The target is a DsrE family protein.

Target sequence: MRIGFLLSKSPHSLAGSRTFYHLALGALDLGHEVHAFCRGDGIYQALKGQQFPQNEAPNGSPASWWAALMARGVRVTVNELCAEVRGLGDAEFFLDGVRLGDANHLSELAADCDKVVCL

Starting binder, a 90-residue minibinder: SFEKLAELWARAEKEMTPELGREIMELIANIPEFIKGVKGPIVKGFRALPQSDKLAIRRRVKSKKILVMNKEDAPEMLELFGEIYKAQEQ

Structure prediction before any mutation:
């Protein structure tokens, strides 16, 4: 099935990139498609250059985890208004392959996915 | 069941692992249609809306299996999805 994720929380919160990464990976391993939409502070999850503390497993960075997910076909959209009001209103700030989008893209995610998980 | 999902999610909030992520997604994938995820909070806000808005919102919410993992986020999610519907009518 197609599973959408609505990501509203910072990558370093309890529902951050580590939580999303393992849920998305679990869905992919079960043979599902994954789509993600980032809003609010969740846009930072798709930002270039973020790092996890070195002692966190599985090591690497939010960028490396997201790159691995996108290499497996995860589609990622960042809310453009949320990015603009945070001073990040340019696609260049976000990982390669990330799309800037709006409420229409979120509406499409809700319409096209069989399930939507809000984090 | 929702009880099992809530139990696994409580563990994941303390320490997410690959095994928990797979287990949680297996449960979410197997939840039947019209299960009570966000439906409760959306139904509450739903009663306050005009009849025409209620029908359109109800149709979209019922056709989508929206699951809000943290209950405290439910009012915000109800408002967000309601606003998306209103914007699409313009």
């Amino acid at each position: 099935m197609r599973i959408g994720f609505l990501l509203s929380k910072s990558p370093h919160s309890l529902a951050g990139s580590r939580t999303f990464y393992h849920l998305a990976l679990g869905a992919l391993d079960l043979g599902h498609e994954v789509h993600a939409f980032c809003r609010g502070d969740g846009i930072y999850q798709a930002l270039k250059g973020q790092q996890f503390p070195q002692n966190e497993a599985p090591n690497g960075s939010p960028a490396s985890w997201w790159a691995a997910l996108m290499a497996r076909g995860v589609r990622v959209t960042v809310n453009e208004l949320c990015a603009e009001v945070r001073g990040l209103g340019d696609a260049e700030f976000f990982l390669d392959g990330v799309r800037l989008g709006d409420a229409n893209h979120l509406s499409e995610l809700a319409a096209d996915c069989d399930k939507v998980v809000c984090l | 069941s929702f009880e099992k999902l809530a139990e696994l999610w409580a563990r994941a909030e303390k320490e997410m692992t690959p095994e928990l992520g797979r287990e949680i997604m297996e449960l979410i994938a197997n939840i039947p249609e019209f299960i009570k995820g966000v439906k409760g909070p959306i139904v509450k806000g739903f009663r306050a809306l005009p009849q025409s808005d209620k029908l359109a919102i109800r149709r979209r919410v019922k056709s989508k299996k929206i699951l809000v993992m943290n209950k405290e986020d439910a009012p915000e999610m109800l408002e967000l999805f309601g606003e998306i519907y209103k914007a699409q009518e313009q």

All structures and binding changes described here were computed predictions, and none was checked by experiment.

## Variant 1: Trp9Ile + Ala29Gln

The starting binder served as the template. Its Trp9 lay against target Thr19, Leu23 and Leu119, while Ala29 touched target Met1 and His32 and made a backbone hydrogen bond to Lys115. The variant ranked worse and was dropped.

Ile9 had no lasting target contact. Gln29 hydrogen-bonded to His32 but lost the Lys115 bond. Isoleucine may be too short to replace the indole ring, though either swap could have been responsible.

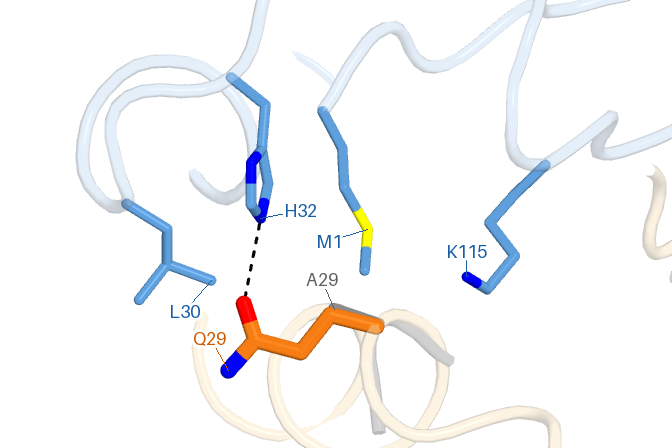
Ala29Gln near target Met1, Leu30, His32 and Lys115, with the old side chain gray, the new one orange and target residues blue. Here and below, any dashes link polar atoms that lie close in one sampled model; the description keeps to bonds found in a majority of the models.

## Variant 2: Asn30Tyr + Leu67Trp

Binder Asn30 only grazed target Lys115, and Leu67 paired its backbone with target Val116 and Cys118. The calculation showed no real preference, so the template stayed.

Tyr30 found no steady partner. Trp67 kept the pairing and added contact with target Val117. Strand pairing uses main-chain atoms, which probably explains why a much larger side chain was tolerated.

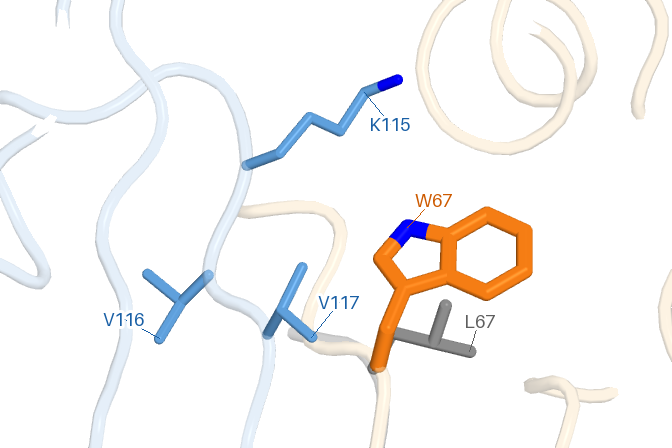
Leu67Trp beside target Lys115, Val116 and Val117.

## Variant 3: Thr17Ser + Ala29Val

Binder Thr17 brushed target His22, and Ala29 sat against target Met1 and His32 with its backbone bonded to Lys115. This pair ranked about level with the template and was not kept.

Ser17 remained marginal, and Val29 retained only the Met1 contact. The lost interactions apparently mattered little here, a caution against blaming Gln29 for variant 1.

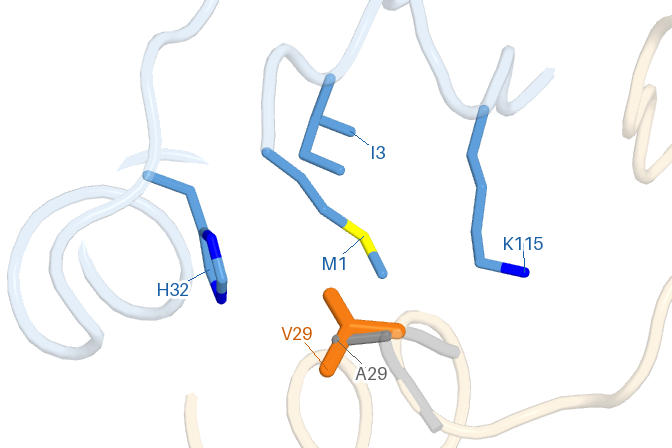
Ala29Val with target Met1, Ile3, His32 and Lys115.

## Variant 4: Ala29Leu + Met77Glu

Binder Ala29 was again swapped at its site by target Met1, His32 and Lys115, along with Met77, which rested on target Cys118. The combination was expected to reduce affinity and was discarded.

Leu29 reached target Ile3 but gave up the Lys115 bond. Glu77 left Cys118 for a hydrogen bond to target Ser8 and a salt bridge with Arg39. A carboxylate is costly to strip of water, so these bonds may not have repaid the lost nonpolar contact, although Leu29 could share the blame.

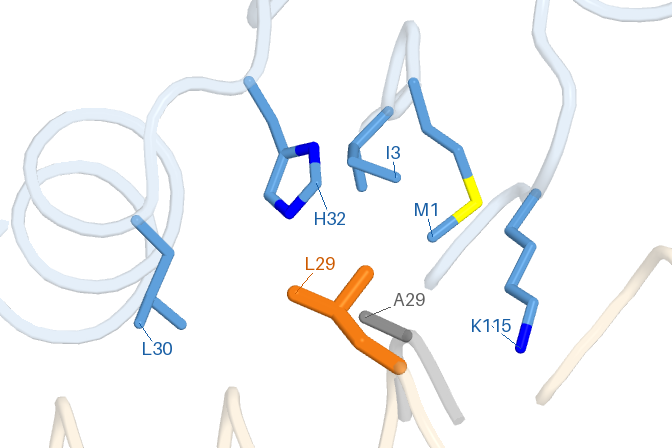
Ala29Leu among target Met1, Ile3, Leu30, His32 and Lys115.

## Variant 5: Ile31Trp + Met69Tyr

The backbone of binder Ile31 hydrogen-bonded to target Lys115. Met69 lay against target Val117 and Leu119 and paired with the Cys118 backbone. The calculation disfavored this variant, leaving the template in place.

Trp31 lost its hydrogen bond. Tyr69 kept Leu119 and the pairing but traded Val117 for target Ala15. Rigid rings may have fitted less well than the aliphatic side chains they replaced, though their effects were not separated.

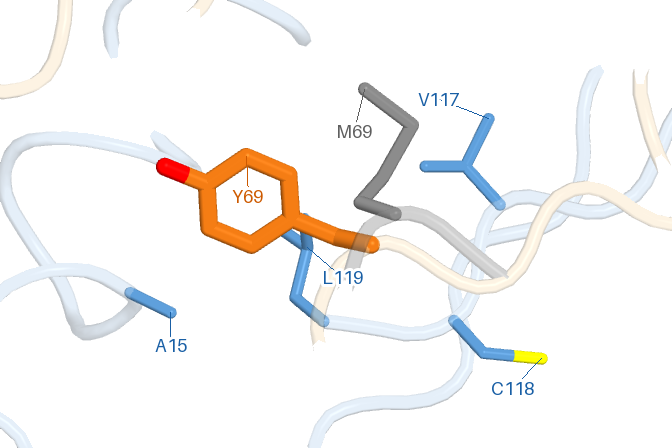
Met69Tyr with target Ala15, Val117, Cys118 and Leu119.

## Variant 6: Met16Gln + Lys65Asp

Binder Met16 covered Thr19, His22 and Leu23 on a target helix. Lys65 leaned on target Lys115 and paired with the Val116 backbone. Lower affinity was predicted, and neither swap was kept.

Gln16 touched target Arg18 and hydrogen-bonded to Thr19 but left His22 and Leu23. Asp65 preserved only the backbone pairing. Both swaps replaced nonpolar contact surface with a polar group, a plausible common cause.

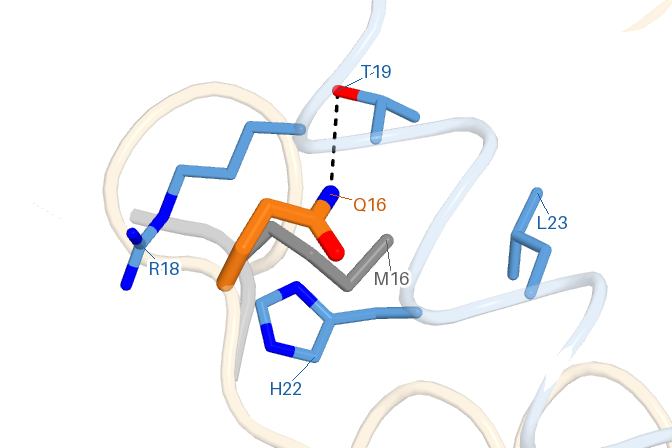
Met16Gln facing target Arg18, Thr19, His22 and Leu23.

## Variant 7: Pro18Leu + Ile66Val

Binder Pro18 rested against target His22, while Ile66 made only glancing contact with target Val116 and Cys118. The ranking hardly moved, and the template was retained.

Leu18 met the same histidine, and Val66 stayed peripheral. Both swaps preserved nonpolar character and existing partners, which fits the neutral result.

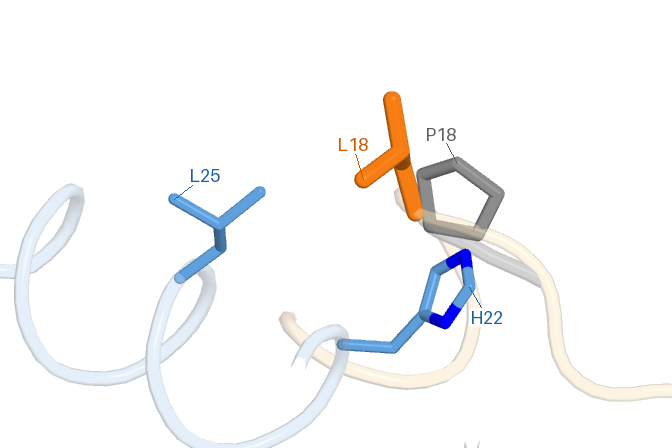
Pro18Leu near target His22 and Leu25.

## Variant 8: Lys44Asn + Ala48Val

Neither Lys44, in a binder loop, nor Ala48, in its first strand, had steady contact with the target. The variant ranked better and became the new template.

The new residues did not reach the target either. The only gain was closer contact between binder Gln88 and target Ser107, which hardly explains the result. Valine suits strands better than alanine, so a firmer binder fold is one possibility.

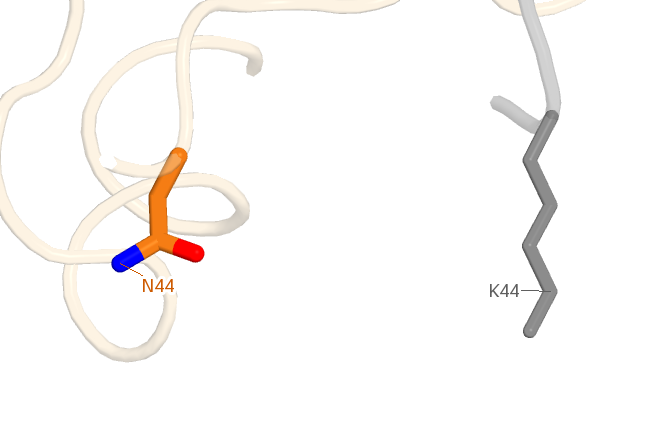
Lys44Asn, with the old binder overlaid on the new pose and no target residue near enough to draw.

## Variant 9: Glu33Ala + Met77Asp

Binder Glu33 had no regular target partner, whereas Met77 lay on target Cys118. This variant was strongly disfavored by the calculation and was set aside.

Neither new residue held a target contact. Binder Val68 also lost Cys118, and Glu76 and Leu80 both lost target Arg39. Aspartate is short, charged and poor in helices, so it may have loosened this part of the binder's third helix. Both variants with an acid at 77 ranked worse, pointing to a nonpolar preference, though each carried a second swap.

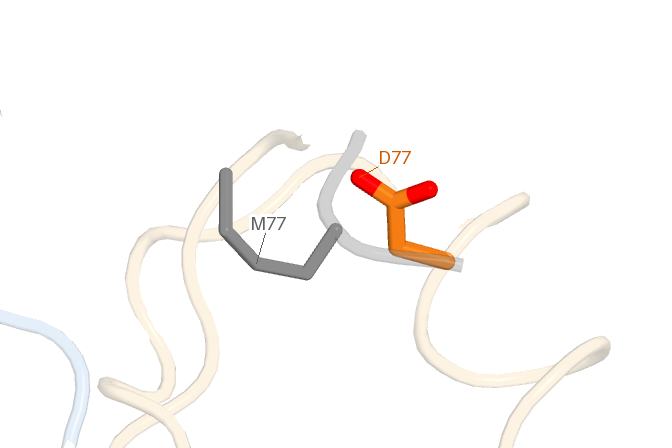
Met77Asp, with the old binder superimposed on the new pose and no target residue within drawing range.

## Variant 10: Asp73Trp + Leu80Trp

In the binder's third helix, Asp73 formed a salt bridge with target Lys9, and Leu80 contacted target Arg39 and Leu106. The double swap ranked far worse and was dropped.

Trp73 spread across target Leu6, Ser8, Arg39, Cys118 and Leu119, while Trp80 kept only Leu106. The binder shifted, with its Phe81 losing target Leu6 and Cys118 and its Ile84 losing Leu106. The large rings probably pried the helix from its seat, so new contacts came at the expense of established ones.

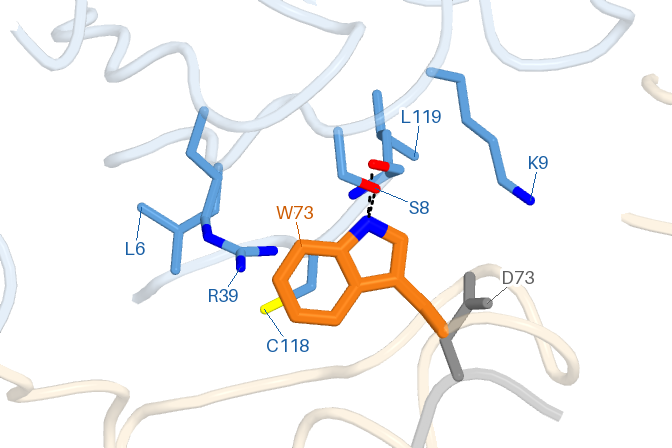
Asp73Trp amid target Leu6, Ser8, Lys9, Arg39, Cys118 and Leu119.

## Variant 11: Ile84Thr + Gln88Arg

Near the binder's C-terminus, Ile84 touched target Leu106 and Ser107, and Gln88 hydrogen-bonded to Ser107. Predicted affinity was essentially unchanged, so the template stood.

Both positions lost steady contact, while binder Val61 picked up target Ala110. Either the end of this helix contributed little, or the new contact compensated.

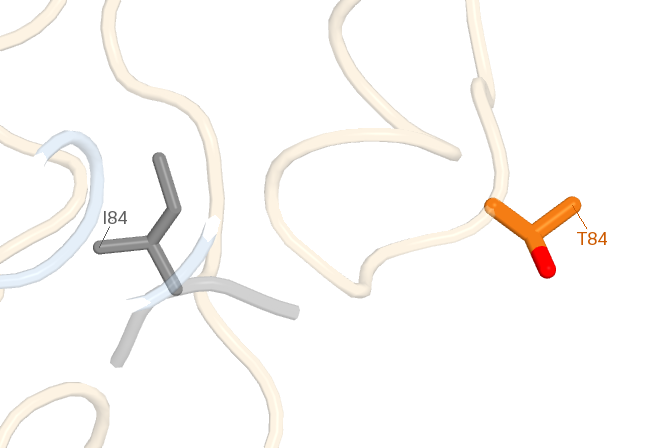
Ile84Thr, with the old binder overlaid on the new pose and no target residue close enough to show.

## Variant 12: Pro50Tyr + Arg60Lys

Pro50, in the binder's first strand, had no steady target contact, and Arg60, in its second, just skimmed target Ala111. These swaps were expected to enhance affinity greatly, and the variant became the template, with Asn44 and Val48 carried along.

Neither new side chain engaged the target, but the strand pairing rearranged. Binder Lys65 and Leu67 lost their backbone bonds to target Val116, while Ile66 paired with target Asp114 and leaned on Lys115. Binder Trp9 traded target Thr19 for Val117. Proline lacks the amide hydrogen used in sheets, so removing it may have let the binder's sheet settle into a better alignment. That is an inference, and Lys60 may also have contributed.

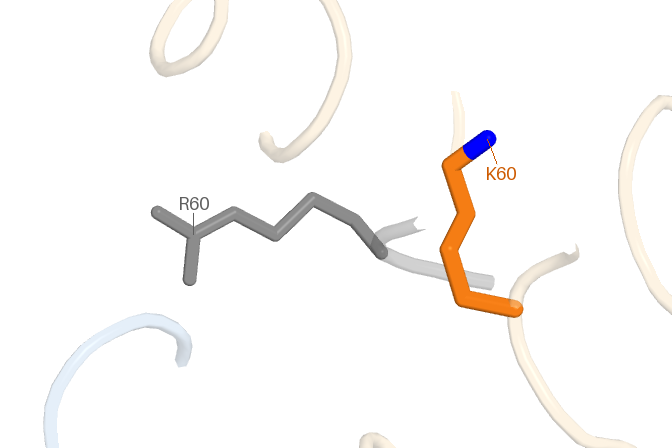
Arg60Lys, with the old binder laid over the new pose and no target residue near enough to appear.

## Variant 13: Glu13Ile + Lys64Asp

In the new template, binder Glu13 touched target Leu14, and Lys64 barely reached target Asp114. The variant was neither favored nor disfavored, and it was not adopted.

Ile13 kept the Leu14 contact and Asp64 stayed marginal, while binder Glu72 lost its salt bridge to target Lys9. The tolerated charge reversal suggests that position 64 was too loosely engaged to matter much.

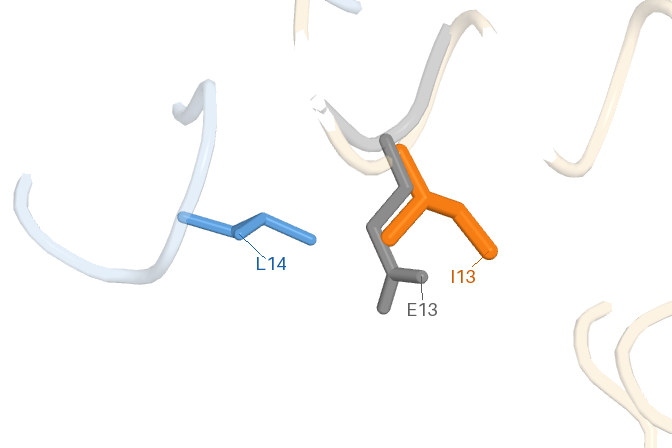
Glu13Ile next to target Leu14.

## Variant 14: Ala29Val + Leu67Phe

Binder Ala29 still met target Met1 and His32 and bonded to Lys115, while Leu67 now rested on target Val116. The result ranked about the same, and the template was unchanged.

Val29 kept its predecessor's interactions and added target Ile3, and Phe67 stayed on Val116. Elsewhere, binder Met25 lost target Phe5 and Phe81 lost Cys118, so gains and losses may have cancelled.

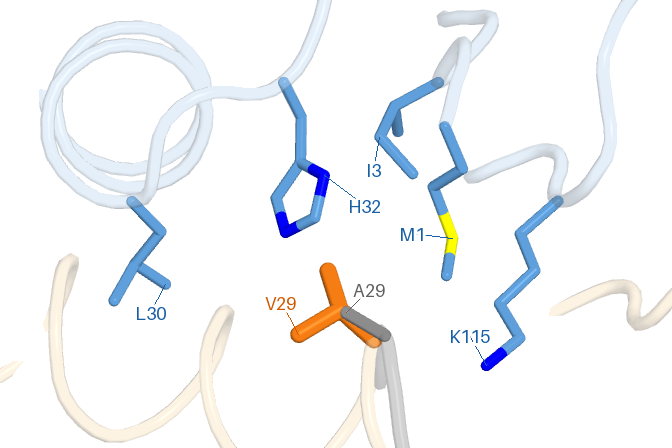
Ala29Val surrounded by target Met1, Ile3, Leu30, His32 and Lys115.

## Variant 15: Leu67Asn + Met69Phe

Both swaps fell in the binder's pairing strand, where Leu67 contacted target Val116 and Met69 now only brushed Cys118. A large drop in affinity was predicted, and the variant was rejected.

The binder moved, with Asn67 pairing with Cys118 and Phe69 with Val116. Binder Trp9 lost target Val117 and Leu119. Asparagine is polar and a weak strand former, so it may have upset the alignment where tryptophan and phenylalanine had not. However, this was also the second disfavored variant with a ring at 69.

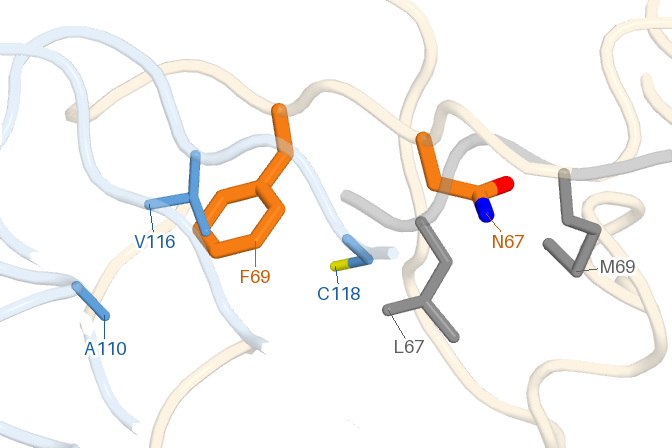
Leu67Asn + Met69Phe near target Ala110, Val116 and Cys118, with the old binder overlaid on the new pose.

## Variant 16: Glu13Asp + Ile66Met

Binder Glu13 lay against target Leu14. Ile66 paired with the backbone of target Asp114 and Val116 and touched Lys115. The calculation found little difference, so the template remained.

The shorter Asp13 only grazed Leu14, while Met66 reproduced the isoleucine's interactions. Preserving the backbone bonds was probably what mattered.

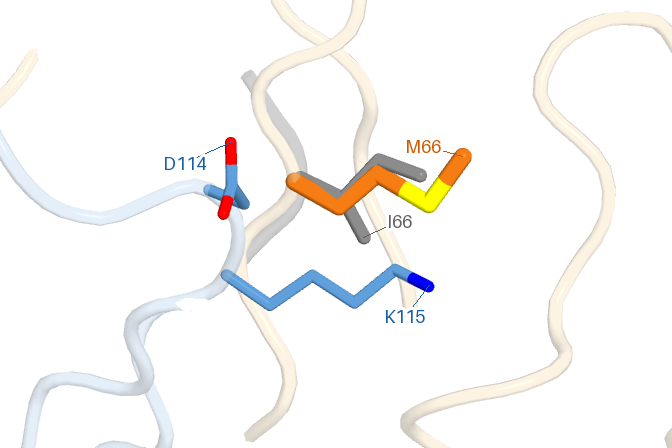
Ile66Met alongside target Asp114 and Lys115.

## What this target wants from a binder

The best design was variant 12, carrying Lys44Asn + Ala48Val + Pro50Tyr + Arg60Lys. It ranked far better than the start and had a confidently predicted interface.

Final sequence: SFEKLAELWARAEKEMTPELGREIMELIANIPEFIKGVKGPIVNGFRVLYQSDKLAIRRKVKSKKILVMNKEDAPEMLELFGEIYKAQEQ

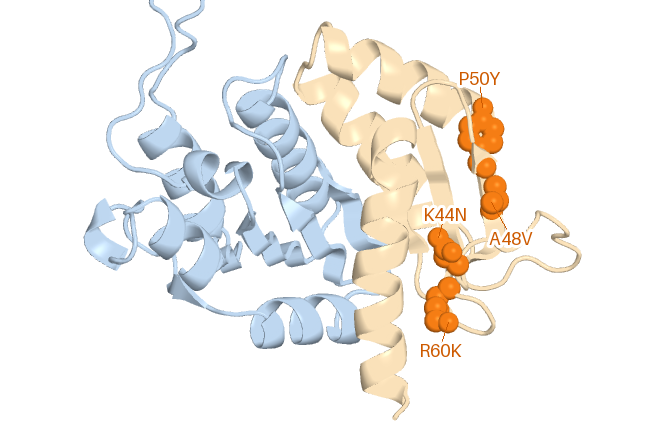
The final complex, with the target pale blue, the binder pale orange and the side chains that differ from the start as orange spheres.

The predictions favored a binder strand paired with target Asp114 to Cys118, here through the backbones of Ile66 and Val68, with nonpolar side chains on either flank. On one side, binder Trp9 covered target Val117 and Leu119, while Met16 and Met25 converged on target Leu23. On the other, binder Met77, Leu80 and Phe81 covered target Leu6, Leu106 and Cys118. Binder Glu72 and Asp73 complemented target Lys9, Glu76 met Arg39, and Lys65 met Asp114.

The calculation tolerated alanine or valine at binder position 29, large hydrophobic residues at 67, and varied side chains at 13 and 84. It disfavored variants with a smaller residue at 9, polar ones at 16 or 67, acids at 65 or 77, rings at 31 or 69, or tryptophans at 73 and 80. Because all swaps came in pairs, these single-position preferences remain inferences. Both predicted gains came from residues with little or no target contact, suggesting that the sheet supporting the interface deserves as much attention as the interface itself.